The target is the pilus biosynthesis protein PilZ from Marichromatium, or possibly one domain of it. Its binding site combines helical surfaces, bearing both hydrophobic and charged side chains, with loops that include a pair of adjacent phenylalanines.

Target sequence: MTMHERGDRKQQEQERRRFFRIDDTVGLRLSPIPPAAEARALTDFNERSSDVGLLNELHAIRDQALPQRRKLEYKFPTVAAYIKVVERQIEMLTIAFESRQHGGELEPREVNLSAQGMCLALDPPPAPGSLLEIELQLLPEGNRILTLGRVLERHEGPSAIEFEQLRDADREAIVRHIHALQLRRLRQENGLD

The starting design is a 63-residue minibinder: MAYRMPEEEARLFLRFFRIAGLETKSLKEAKLIYEHYLRQAEGQPDLRREITAAYREYLRRNR

All structures here are computed, and the effect of each change is inferred from the predicted interface rather than measured.

In the model, do the binder changes F16Y and K28L tighten or loosen the complex? Neither; it is about the same, and the starting design stays. In the first helix, Y16 keeps the phenylalanine's contact with target R176 and trades V175 for H179, suggesting that another aromatic ring fits here. Binder position 28 makes no steady contact either way.

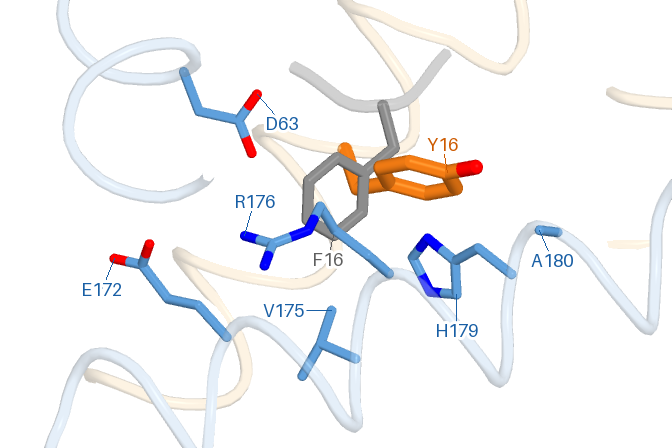
F16Y near target V175, R176 and H179, with the old side chain gray, the new one orange and target residues blue. These views use one predicted model apiece and draw its polar contacts as dashes; the text follows the consensus of the predictions, so the two can differ.

Is the mutant with K28M and I33W predicted to bind more tightly than the starting design? No, far less tightly. Binder I33, in the second helix, originally rests against target L183. Tryptophan may be too bulky there, but the mutant cannot be placed reliably, so the cause is uncertain.

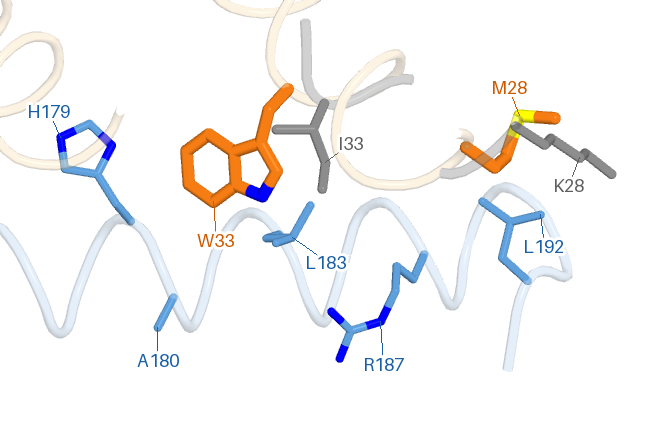
I33W and K28M with target H179, L183, R187 and L192.

Do Y3W and M5Y leave predicted binding better or worse? Neither; it looks about equal, and they are not kept. In the binder's opening loop, Y5 meets target F20 as methionine did, while W3 gives up only a glancing touch. The binder shifts, rearranging its contacts around target F19 and F20.

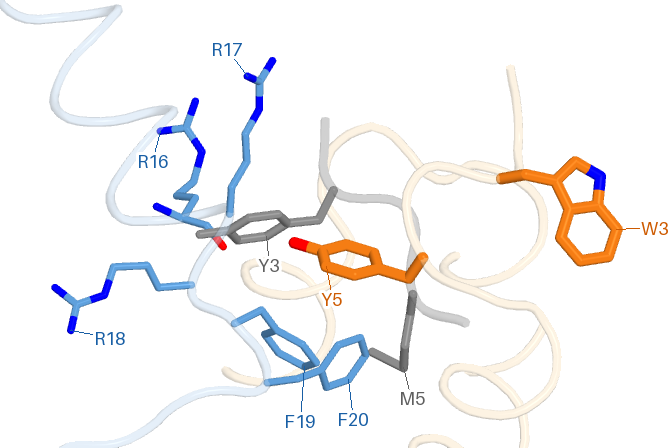
M5Y and Y3W beside target R18, F19 and F20.

Are R15L and I33Q favourable or unfavourable for modelled binding? Unfavourable. Leucine cannot reproduce the salt bridge from binder R15 to target E172, and glutamine puts a polar group where isoleucine met target L183. Either could matter, though the mutant's placement is too uncertain to tell.

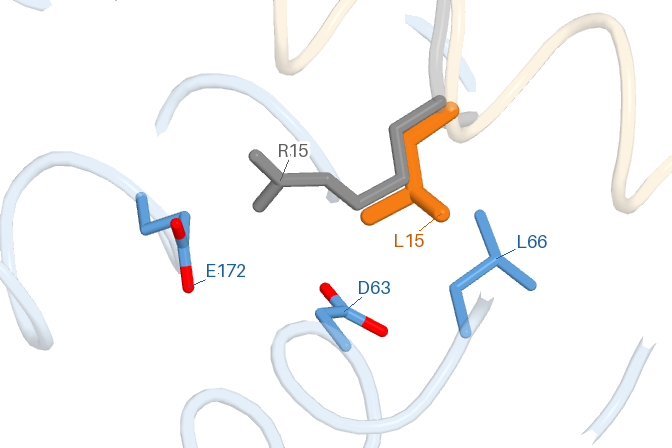
R15L laid onto the earlier design's pose, near target D63, L66 and E172.

Would you expect E8Q and F13H to strengthen, weaken or preserve binding? They strengthen it, by this estimate, and this mutant becomes the best design so far. In the first helix, H13 retains packing against target F20 and H179, adds V175, and hydrogen-bonds to H179. Binder Q8 removes a negative charge near target D168. The binder also shifts, letting its E9 hydrogen-bond to target Q116. Both reduced repulsion and new polar contacts may contribute.

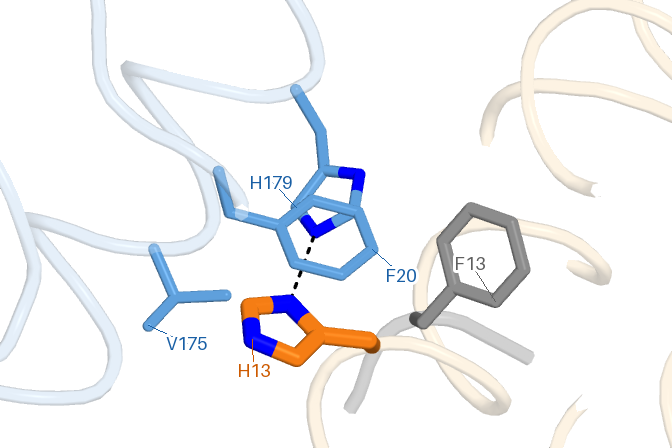
F13H among target F20, V175 and H179.

What do I33M and E42R do to this new design's predicted binding? They impair it. Binder M33 reaches target L186 as well as L183, while R42 loses a faint touch on target F19. The cost may lie in the accompanying shift, which separates binder Q40 from target Q182 and binder Q44 from target F19.

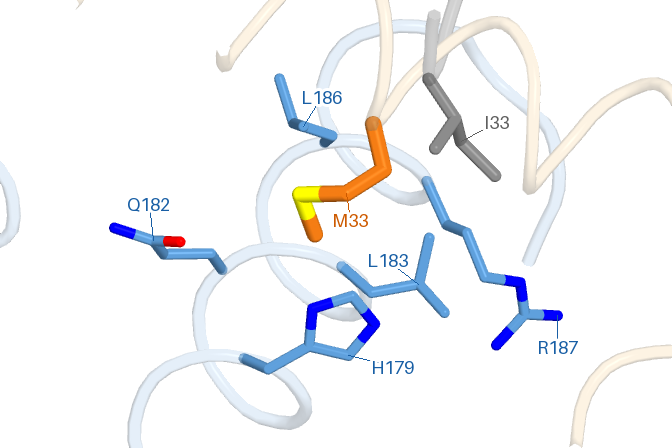
I33M beside target Q182, L183 and L186.

Do I33W and Q44V tighten or loosen the modelled complex? They loosen it. Binder W33 now finds a place against target H179 and L183, but V44 loses the loop's contact with target F19. The hydrogen bond from binder Q40 to target Q182 again disappears, hinting that extra reach at position 33 disturbs nearby contacts.

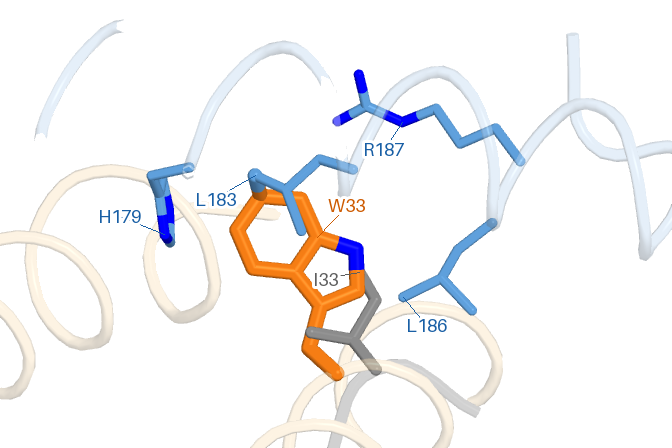
I33W beside target H179, L183 and L186.

Is the mutant with M1N and Y37Q expected to bind more tightly than the best design so far? No, less tightly. Binder Y37, in the second helix, lies against target F20 and H179 and hydrogen-bonds to the latter; glutamine only grazes the site, and the binder shifts. Since binder M1 hardly touched the target, the lost ring is the likelier cause.

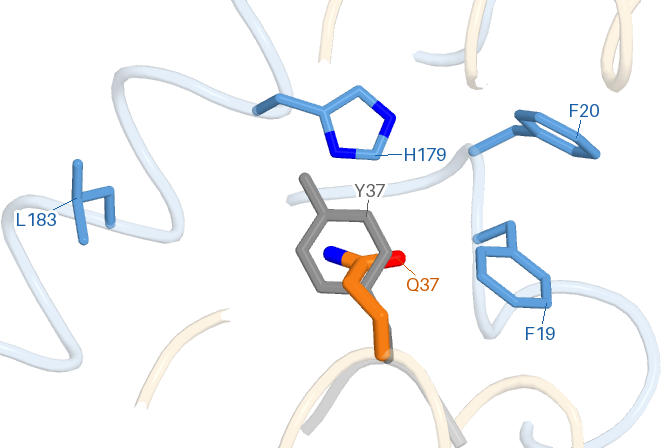
Y37Q near target F19, F20 and H179.

Is predicted binding better or worse with A2L and F16K? Far worse. Binder F16 lies across target V175, R176 and H179, whereas A2 is peripheral. Lysine would remove that aromatic surface and bring positive charge near an arginine, a plausible explanation that remains tentative without a reliable structure for the mutant complex.

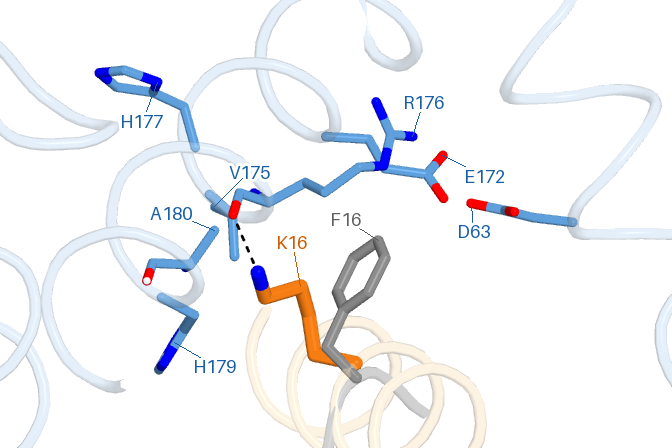
F16K with target E172, V175, R176 and H179.

Are T24S and E29D favourable or unfavourable for computed binding? Unfavourable. Binder D29 keeps the salt bridge to target R187 but contacts L183 in place of L192, while binder position 24 has no steady contact. The shorter acid may pull the binder out of position: its L12 leaves target E172, and its Q40 leaves target F20.

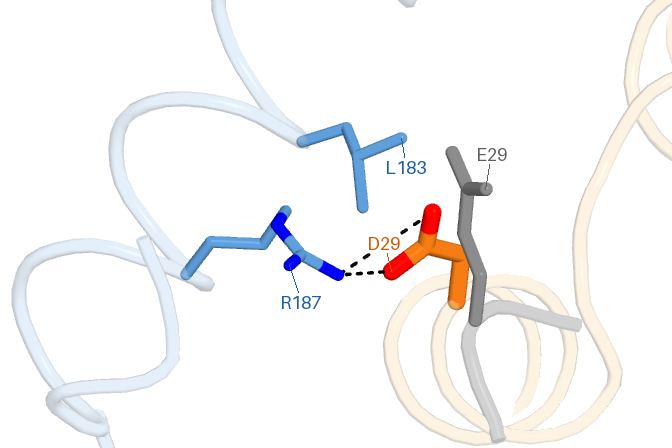
E29D near target L183 and R187, with the old binder laid onto the new pose.

Would you predict that E9I and F16K strengthen, weaken or preserve binding? They weaken it, by this estimate. Binder I9 packs against target A115, Q116 and R171 but loses the hydrogen bond to Q116. Binder K16 no longer reaches target V175, and binder H13 loses its hydrogen bond to target H179. The added packing apparently cannot cover these losses.

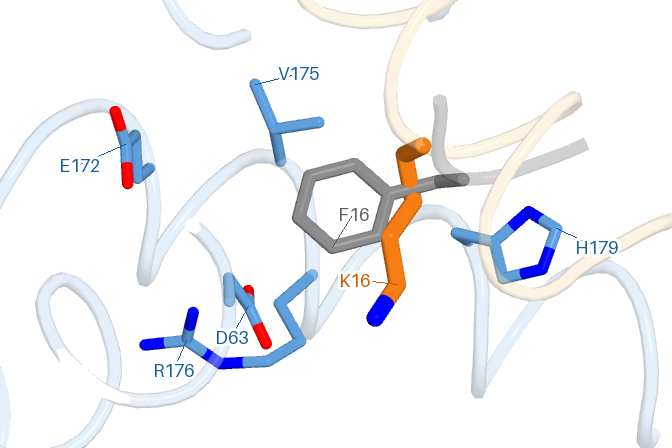
F16K beside target V175, R176 and H179.

How do E9R and G21W affect modelled binding? They impair it. Binder R9 touches target F19 and Q116 without glutamate's hydrogen bond, and W21 finds no steady partner despite its size. The binder moves, taking its M5 off both target phenylalanines, which probably adds to the cost.

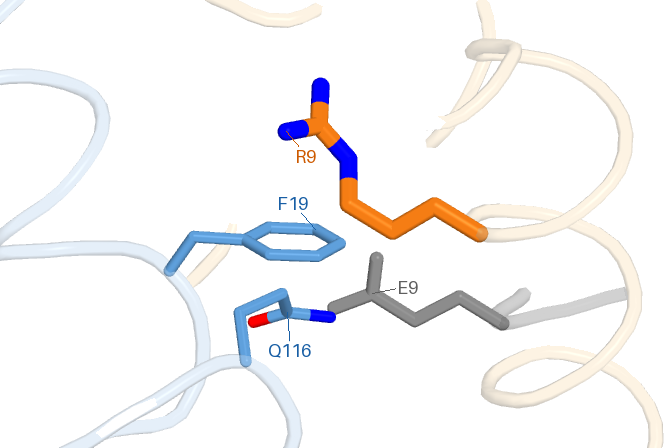
E9R beside target F19 and Q116.

In the model, do M1S and Q40I tighten or loosen the complex? They loosen it. Binder Q40, in the second helix, links two parts of the target through hydrogen bonds to the F20 backbone and Q182. Isoleucine still touches target F20 but can form neither bond. That broken link likely matters more than the faint contact lost at binder position 1.

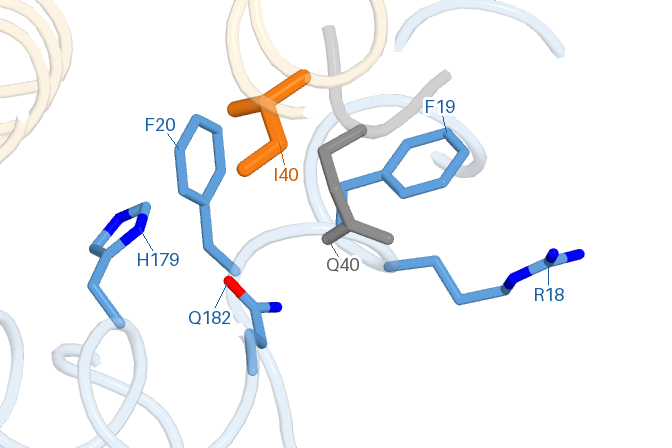
Q40I near target F20 and Q182.

Is the mutant with R15K and R61E predicted to bind more tightly than the best design so far? Yes, far more tightly, and both changes are carried forward. Binder K15 keeps the salt bridge to target E172, while binder Q8 gains a hydrogen bond to target D168 and binder I19 meets target D63. Position 61, in the third helix, has no steady contact before or after, although its arginine lay near target R70 in the starting design. Better charge matching may help, but the contacts do not fully explain so large a gain.

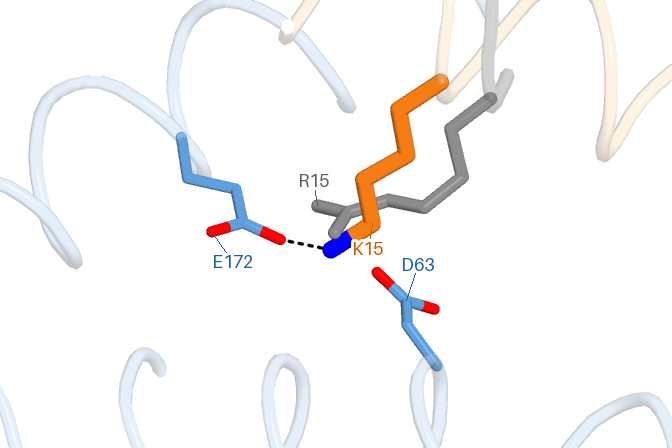
R15K near target D63 and E172.

Do M5F and Q40G leave predicted binding better or worse than in this new design? Far worse. Binder G40 loses both hydrogen bonds and most of its packing, and glycine may also destabilize the helix. Binder F5 keeps target F20 but loses F19, so both changes thin the contacts around the same target loop.

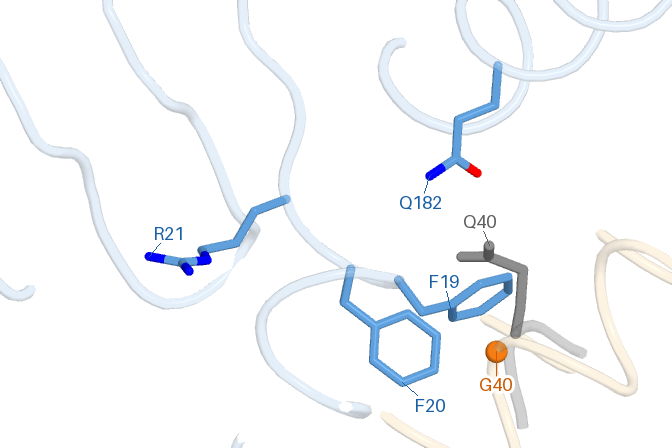
Q40G beside target F19, F20 and Q182.

Are M5V and Q8L favourable or unfavourable for predicted binding? Strongly unfavourable. The binder's shorter V5 reaches target F19 but no longer F20, and its L8 cannot hydrogen-bond to target D168. The salt bridge from binder E23 to target R70 also disappears, so several losses may be adding up.

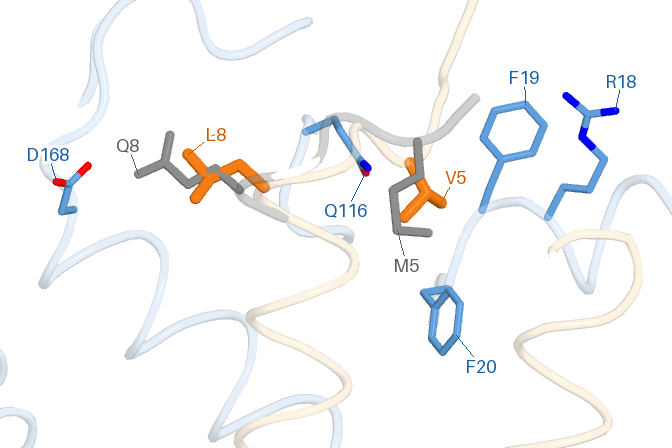
M5V and Q8L with target F19, F20 and D168.

Would you expect L22F and E29K to strengthen, weaken or preserve binding? They weaken it greatly, by this estimate. Binder K29 still touches target L192 but replaces the salt bridge to target R187 with a like charge. At binder position 22, packing moves from target L66 to R70, which loses its salt bridge with binder E23. Breaking both charge pairs is a likely cause.

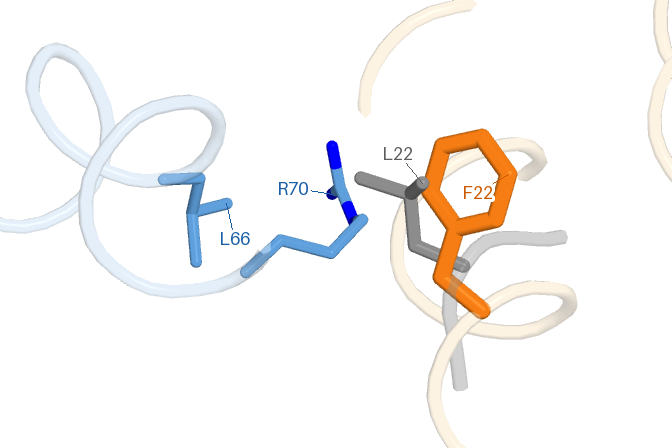
L22F beside target L66 and R70.

What do E23M and Q40W do to computed binding? They leave it about unchanged and are not kept. Binder M23 gives up the salt bridge to target R70. Binder W40 loses glutamine's hydrogen bonds but spreads across target F20, I178, H179 and Q182. Unlike isoleucine or glycine, it still spans the target's loop and helix, which may offset the losses.

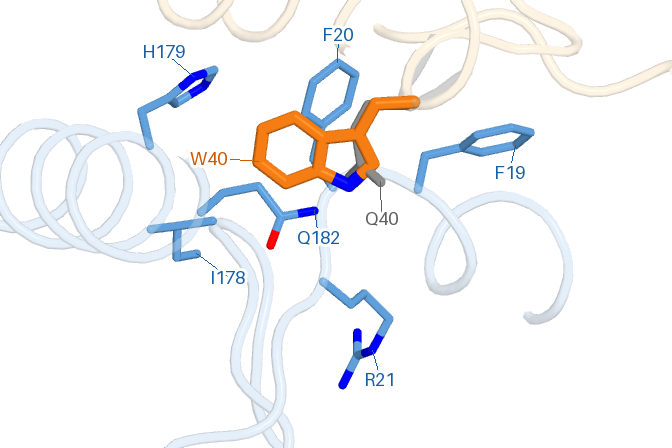
Q40W among target F20, I178, H179 and Q182.

The best design overall carries E8Q, F13H, R15K and R61E, and is predicted to bind far better than the start: MAYRMPEQEARLHLKFFRIAGLETKSLKEAKLIYEHYLRQAEGQPDLRREITAAYREYLRENR

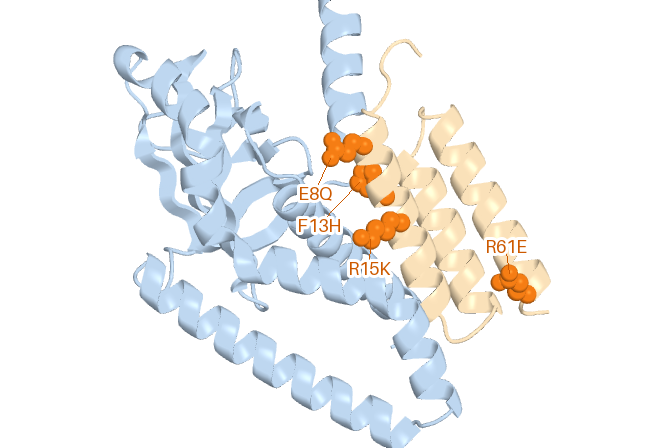
The final complex, with the target pale blue, the binder pale orange and the side chains that differ from the start as orange spheres.

The predictions favor a binder that surrounds target F19 and F20 while covering the helix bearing V175, H179 and L183. On the binder, that means a long hydrophobic side chain such as methionine at 5, histidine at 13, an aromatic ring at 16, isoleucine at 33 and tyrosine at 37. Position 40 does best when it reaches both target F20 and Q182, through glutamine's hydrogen bonds or perhaps tryptophan's broad face.

Around this core, the predictions favor matched polar partners: binder Q8 with target D168, binder E9 with target Q116, binder K15 with target E172, and binder E29 with target R187. Glutamate at binder position 61 may help from a distance. They disfavor designs with lysine at 16 or 29, a shorter acid at 29, replacements for E9 or I33, or side chains at 5, 37 and 40 that give up contacts around the target's phenylalanine loop. Because the changes come in pairs, each preference at a single position remains an inference.